# Editing a minibinder against a Dyadobacter DUF2442 protein

The target is a DUF2442 domain-containing protein from Dyadobacter, possibly one domain of the full protein.

Target sequence: MLFQADDFEVEFEGMKVAIKVMNLAGRTVFQLTFPDGRKPLIISRSKVFDGHKVWMSIPEGRQSEAIPIGAKIVEHFQNTKSQ

The binder is a helical miniprotein of 94 residues.

Starting design: MSEALRDLVSASAQLEILVLFAGEELSEEERRRITRQMERDLRRIMTKSRAEARREVRELFRRKARERGLPEEEFEQLMKLVFVWVDEYFRELQ

In silico complex, binder last:
């Protein structure tokens, strides 16, 4: 069975980035689609040694996008939870 | 190696690890070995037409999924994601 979970948008660099929420092997991952035509990106939040969480980019090498967009994703869920 | 192929190799290897090795801690050397093997396979496969390359990428991952006992639903989700970069590779050739 296939269904779409709560898709939304976040603001990044003056554009609205579309966020698709997906479950992959028991983990939540986020597929990012950019209106300016840049390549799509998948990001996932991972735990690190000291208990902090970091954003992994798929493919590798796009941490500069993954981190700020990931922060906005966290903010989105915090805001919708307080509503 | 082209940027599109590099992205496909990286994403495919990362997705293999994330899905097929879920719950395992892999060393840096193991991750590099997986990535290098994926690069070898994709360099051969992506010289073919889009239709042939999609079929062969699907068969490559199906063999890996069978080895690891991945359920069909998870396999189909994995392929949907891998195909993002397969299709991007061919889009960049046009």
């Amino acid at each position: 069975m296939l269904f779409q979970a709560d898709d939304f948008e976040v603001e990044f660099e003056g554009m609205k980035v579309a966020i698709k929420v997906m479950n992959l092997a028991g983990r939540t991952v986020f597929q990012l689609t950019f209106p300016d035509g840049r390549k799509p990106l998948i990001i996932s939040r991972s735990k690190v040694f000291d208990g902090h969480k970091v954003w992994m980019s798929i493919p590798e090498g796009r941490q500069s996008e993954a981190i700020p967009i990931g922060a906005k994703i966290v903010e989105h869920f915090q805001n919708t939870k307080s509503q | 190696m082209s940027e599109a192929l590099r992205d496909l190799v990286s994403a495919s290897a990362q997705l293999e690890i994330l899905v097929l090795f879920a719950g395992e801690e892999l060393s840096e050397e193991e991750r590099r070995r997986i990535t290098r093997q994926m690069e070898r396979d994709l360099r051969r496969i992506m010289t073919k037409s889009r239709a042939e390359a999609r079929r062969e990428v699907r068969e490559l991952f199906r063999r890996k999924a069978r080895e690891r006992g991945l359920p069909e639903e998870e396999f189909e989700q994995l392929m949907k994601l891998v195909f993002v970069w397969v299709d991007e590779y061919f889009r960049e050739l046009q």

The target's site combines strand residues, including Met22, Leu24, Arg27, Ile42 and Ile58, with loop residues such as Ala25, Lys39, Pro40, Pro59 and Glu60. The binder meets it with helices 1 and 4. All structures and binding outcomes here are computer predictions, not measurements. Edits always refer to the binder, and each trial starts from the best design so far.

## Trial 1: V84F, E88Y, E92R

The predicted outcome for V84F, E88Y and E92R is a large loss of affinity. On helix 4, the new rings keep their predecessors' partners, target Pro40 and Lys39, but Arg92 cannot replace the glutamate's salt bridge to that lysine. Binder Trp85 also loses target Ile42 and Ile58, suggesting that the added bulk disturbs neighbouring packing.

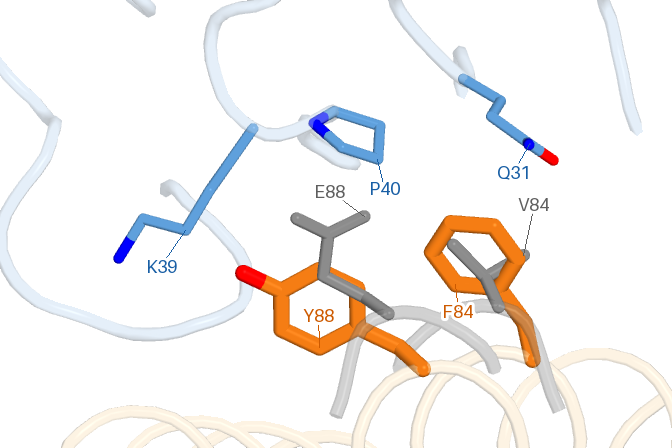
V84F and E88Y near target Gln31, Lys39 and Pro40, with old side chains gray, new ones orange and target residues blue. Only one of the repeated predictions is pictured each time, with dashes for its possible hydrogen bonds; the text counts only contacts that most of the models share.

## Trial 2: V84T, E92N

If V84T and E92N are tested, they should come out about level with the best design so far. Threonine, shaped much like valine, still rests on target Pro40. Asn92 gives up the salt bridge to target Lys39, so that bridge appears dispensable here.

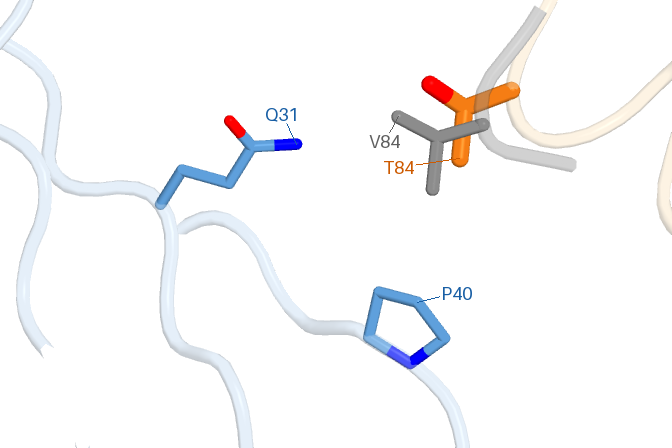
V84T beside target Gln31 and Pro40.

## Trial 3: A11F, E92Q

Relative to the best design so far, A11F with E92Q is predicted to weaken the association greatly. No reliable bound arrangement emerges, so the new contacts are unknown. Binder Ala11, on helix 1, originally lies against target Pro59, where a phenyl ring may lack room. Glutamine also removes the charge at binder position 92.

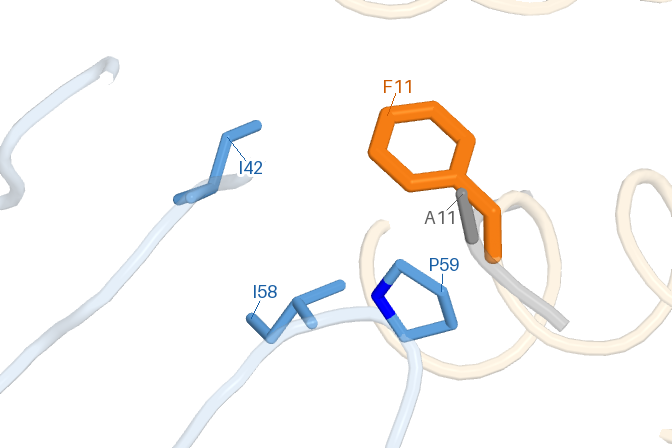
A11F with target Ile42, Ile58 and Pro59.

## Trial 4: V19A, E74D, Q77K

Within the binder, V19A, E74D and Q77K increase the predicted affinity. On helix 4, Glu74 and Gln77 only graze the target. Their replacements engage it: Asp74 packs against target Ala25 and hydrogen-bonds to its backbone, while Lys77 lies along target Met22 and bonds to the backbone of Asn23.

On helix 1, the smaller Ala19 releases target Ala25 but keeps Leu24, and binder Leu18 gains target Leu24 and Val29. The backbone bonds plausibly help, though no edit is isolated. All three are carried forward.

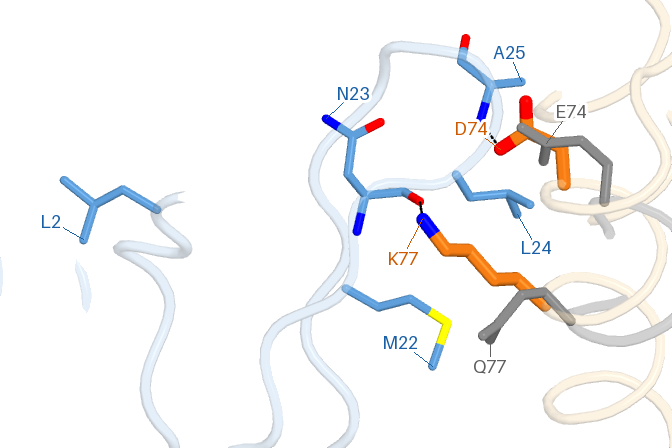
Q77K and E74D near target Met22, Asn23, Leu24 and Ala25.

## Trial 5: S10D, L18K

For S10D and L18K, the prediction is a loss of affinity. Asp10 keeps the serine's hydrogen bond to the backbone of target Glu60 but brings like charges together. Lys18 finds a hydrogen bond to target Ser44 while giving up leucine's packing against Leu24 and Arg27. Binder Gln14 loses its bonds to the target backbone as well. Either new charge may be poorly placed.

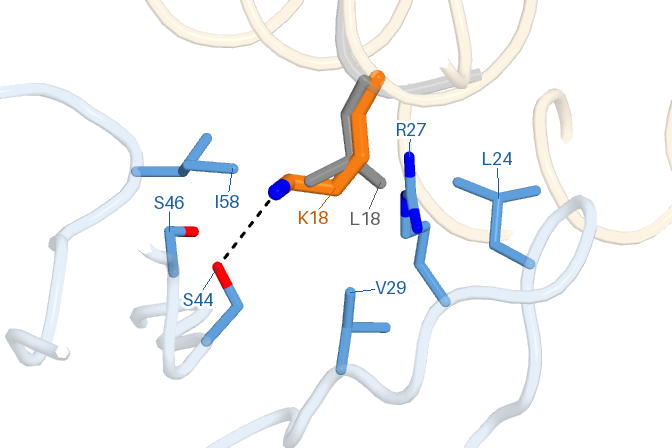
L18K among target Leu24, Arg27, Val29 and Ser44.

## Trial 6: D7M, L15F, L70Y

A design with D7M, L15F and L70Y should fall far behind the best design so far. Phe15 adds target Ile42 to its contact with Ile58, and Tyr70, in a loop, settles against target Ala25. However, binder positions 3 and 7 lose their salt bridges to target Lys39, and binder Asp74 loses its backbone bond. The extra packing, and a new bridge from binder Glu88 to that lysine, apparently do not compensate.

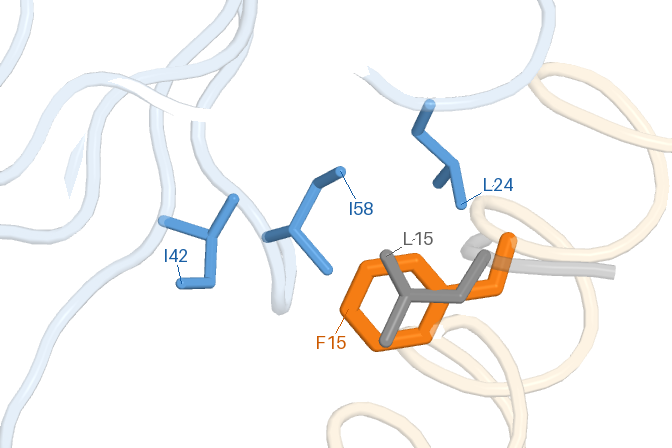
L15F with target Leu24, Ile42 and Ile58.

## Trial 7: A22Y, E92Q

Compared with the best design so far, A22Y and E92Q leave the modelled association about the same. In a binder loop, Tyr22 reaches target Gly26 and Arg27, where alanine only brushed Ala25. Gln92 loses the salt bridge to target Lys39. The effects may cancel or both be small. Since E92Q is tolerated here, A11F becomes the likelier cause of the loss in trial 3. Neither edit is kept.

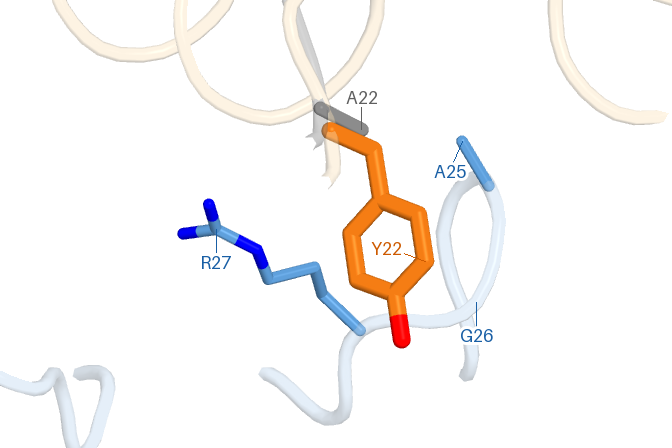
A22Y beside target Ala25, Gly26 and Arg27.

## Trial 8: A11G, A19E

Together, A11G and A19E sharply decrease the binder's predicted affinity. Gly11 lacks the methyl group that rested on target Pro59, and glycine tends to destabilize helices. Glu19 still touches target Leu24 but sets a charge against that nonpolar side chain. Binder Leu18 loses target Leu24 and Val29, and binder Glu3 loses its salt bridge, suggesting that helix 1 sits less well.

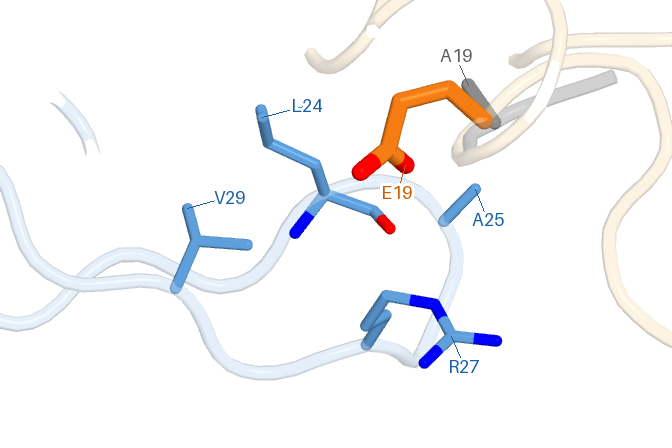
A19E near target Leu24, Ala25, Arg27 and Val29.

## Trial 9: L18F, D74L, L78F

The computed result of L18F, D74L and L78F is a large drop in affinity. The complex is too uncertain to read contacts from. Leucine cannot make the side-chain hydrogen bond that binder Asp74 offers target Ala25. Binder Leu18 and Leu78 both lay against target Leu24, so two larger rings might crowd it.

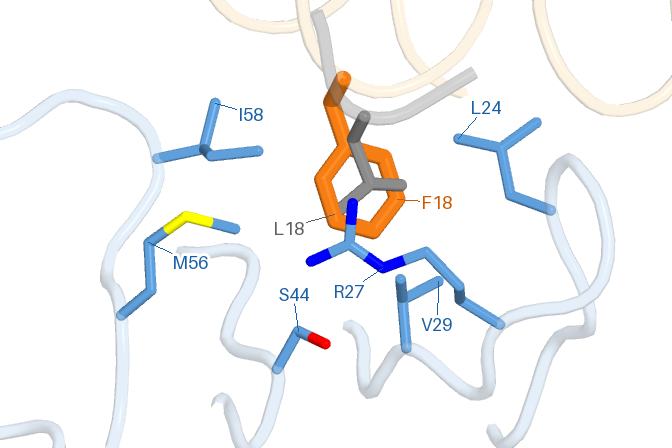
L18F with target Leu24, Arg27, Val29 and Met56.

## Trial 10: A11L, L81I

If A11L and L81I are tested, they are expected to trail the best design so far. Leu11 touches target Ile58 as well as Pro59, and Ile81 on helix 4 keeps target Met22 and Ile42. Elsewhere, binder Glu3 loses its salt bridge and binder Lys77 leaves target Met22. Extra bulk at position 11 or altered branching at 81 may shift the helices.

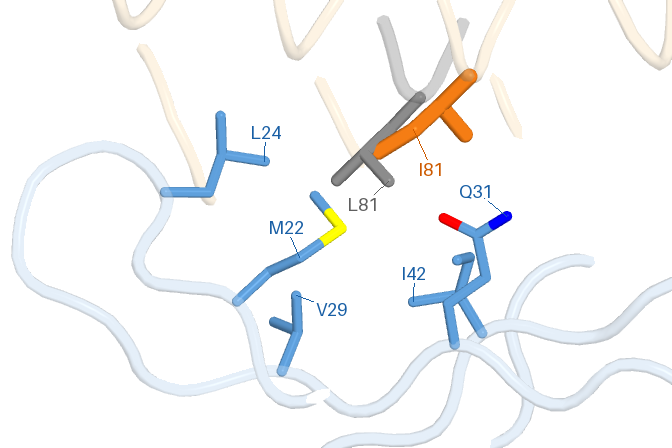
L81I among target Met22, Leu24 and Ile42.

## Trial 11: E3V, Q14R, K77F

Against the best design so far, E3V, Q14R and K77F weaken the predicted association. Arg14 gains a salt bridge to target Glu60 but drops the glutamine's bond to that residue's backbone. Val3 cannot pair with target Lys39, and Phe77 loses the lysine's hold on target Met22 and Asn23. Binder Asp74 also loses its backbone bond. These losses seem to outweigh the new charge pair.

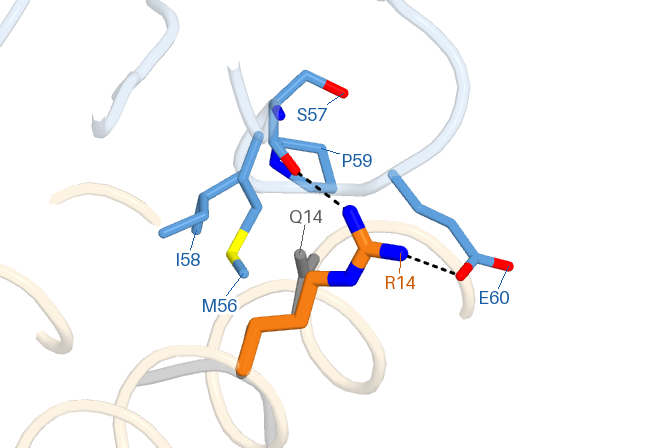
Q14R near target Met56, Ser57, Ile58 and Glu60.

## Trial 12: S10I, L18F, E52V

In this binder, S10I, L18F and E52V lower the expected affinity. Phe18 keeps leucine's partners and adds target Ser44 and Met56, so a ring can fit here. Ile10 stays on target Pro59 but lacks the hydroxyl that bonded to the Glu60 backbone, a possible cost. Binder position 52, on helix 3, has no lasting target contact before or after.

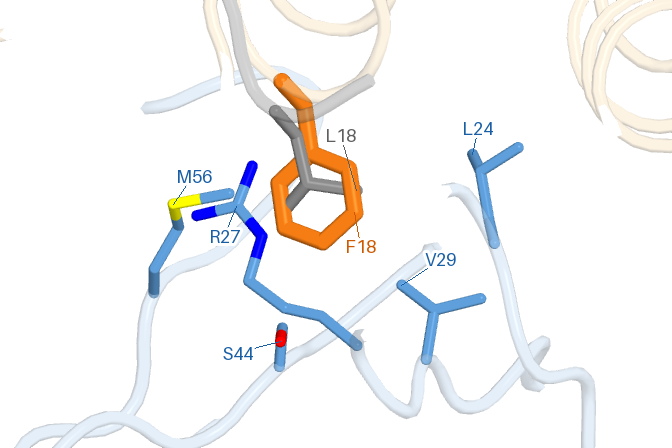
L18F among target Leu24, Arg27, Val29, Ser44 and Met56.

## Trial 13: F61M, W85F

The predicted outcome for F61M and W85F is a gain of affinity. Phe85 on helix 4 keeps tryptophan's contacts with target Ile42, Ile58 and Pro59 and adds Pro40. Binder Glu88 also reaches target Pro40, while binder Leu18 exchanges target Leu24 for Met56. The smaller ring may nest better in this nonpolar patch. Binder position 61, on helix 3, stays off the interface but could act through the fold, so credit remains uncertain. Both edits are carried forward.

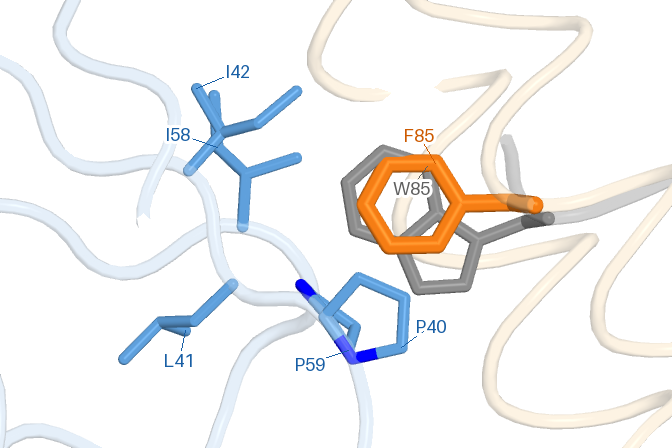
W85F with target Pro40, Ile42, Ile58 and Pro59.

## Trial 14: L15Y, E92A

With L15Y and E92A, the design should come out far behind the best design so far. Tyr15 keeps leucine's contact with target Ile58, but binder Ala11, Lys77 and Leu81 lose target Pro59, Met22 and Ile42, respectively. Ala92 forfeits the salt bridge to target Lys39. Earlier designs tolerate losing that bridge, so the bulky tyrosine is the likelier cause.

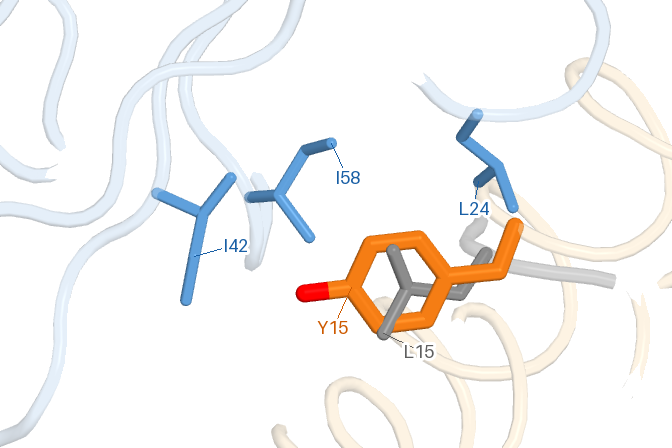
L15Y near target Leu24, Ile42 and Ile58.

## Trial 15: A11F, D74E

Relative to the best design so far, A11F and D74E greatly weaken the modelled association. Phe11 touches target Pro59, but binder Asp7 and Ser10 lose that proline and binder Glu3 loses its salt bridge, as though the ring props helix 1 away. The longer Glu74 keeps the backbone bond to target Ala25 but no longer packs against it.

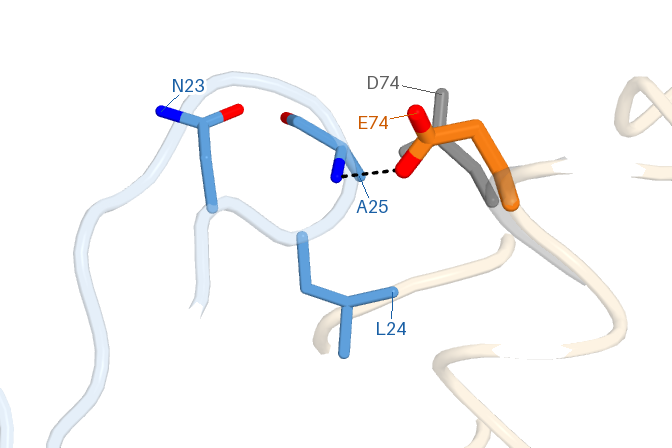
D74E beside target Asn23, Leu24 and Ala25.

## Trial 16: E3I, A19M

Within the binder, E3I and A19M decrease the predicted affinity. Met19 reaches target Ala25 in addition to Leu24, and binder Lys77 and Leu81 gain that leucine too, while binder Leu18 loses target Met56. Ile3 cannot form the salt bridge to target Lys39. Added nonpolar contact again seems a poor exchange for that charge pair.

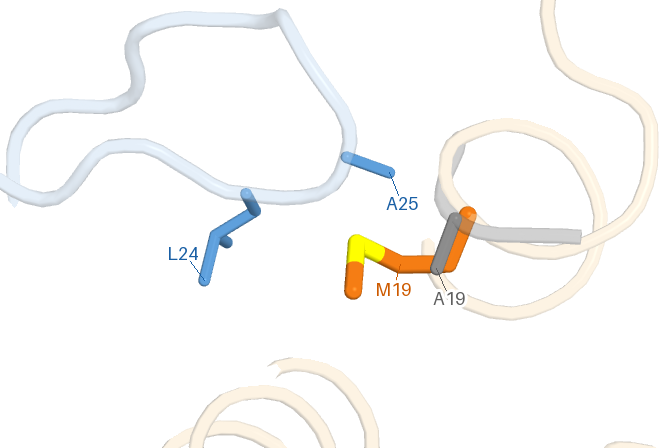
A19M with target Leu24 and Ala25.

## Trial 17: S10I, L81Q

For S10I and L81Q, the prediction is a large loss of affinity. Ile10 packs against target Pro59 and Glu60 without serine's hydrogen bond. Polar Gln81 keeps target Ile42 but loses Met22, and binder Asp74 and Lys77 both lose their backbone bonds. Leucine at 81 may help hold this stretch of helix 4 in place.

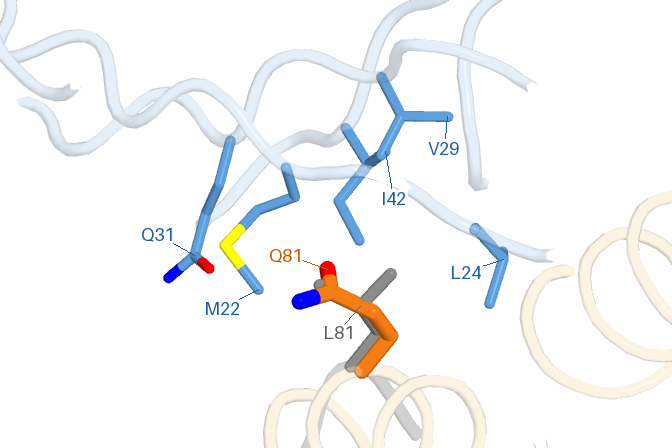
L81Q among target Met22, Leu24 and Ile42.

## The final design

The best design overall comes from trial 13 and carries V19A, F61M, E74D, Q77K and W85F. It is predicted to bind far better than the starting design, with a confidently modelled interface.

Final sequence: MSEALRDLVSASAQLEILALFAGEELSEEERRRITRQMERDLRRIMTKSRAEARREVRELMRRKARERGLPEEDFEKLMKLVFVFVDEYFRELQ

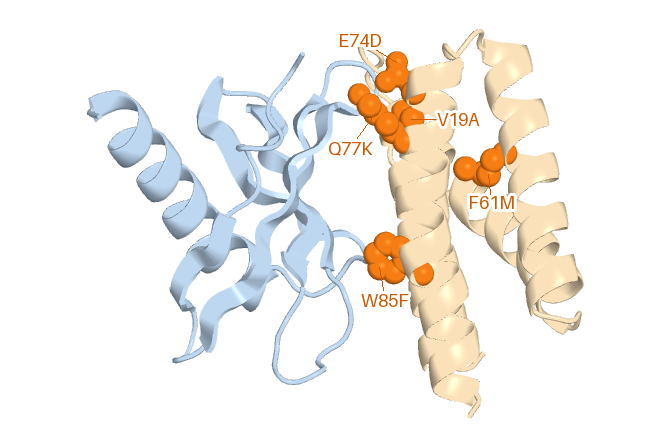
The final complex, with the target pale blue, the binder pale orange and side chains that differ from the start as orange spheres.

## What this target wants from a binder

Because the edits come in groups, preferences at single positions are inferences. The predictions favor closely fitting nonpolar side chains at the centre. Binder Ala11 sits on target Pro59, Leu15 on Ile58, Leu18 on Arg27 and Met56, and Ala19 on Leu24. Binder Leu81 covers target Met22 and Ile42, while Phe85 spans target Pro40, Ile42, Ile58 and Pro59.

Around this centre, they favor polar side chains that reach the target's backbone: binder Ser10 to Glu60, Gln14 to Ser57 and Glu60, Asp74 to Ala25, and Lys77 to Asn23. Acids at binder positions 3 and 7 suit target Lys39. The acid at 92 appears optional, and position 84 tolerates threonine as well as valine.

The predictions disfavor designs with glycine or bulk at binder position 11, aromatic rings at 15, charges at 18 or 19, isoleucine or glutamine at 81, or nonpolar replacements for the polar residues at 3, 7, 10, 74 and 77. A larger side chain often touches more of this target without improving predicted binding, so its effect on neighbouring contacts is worth checking.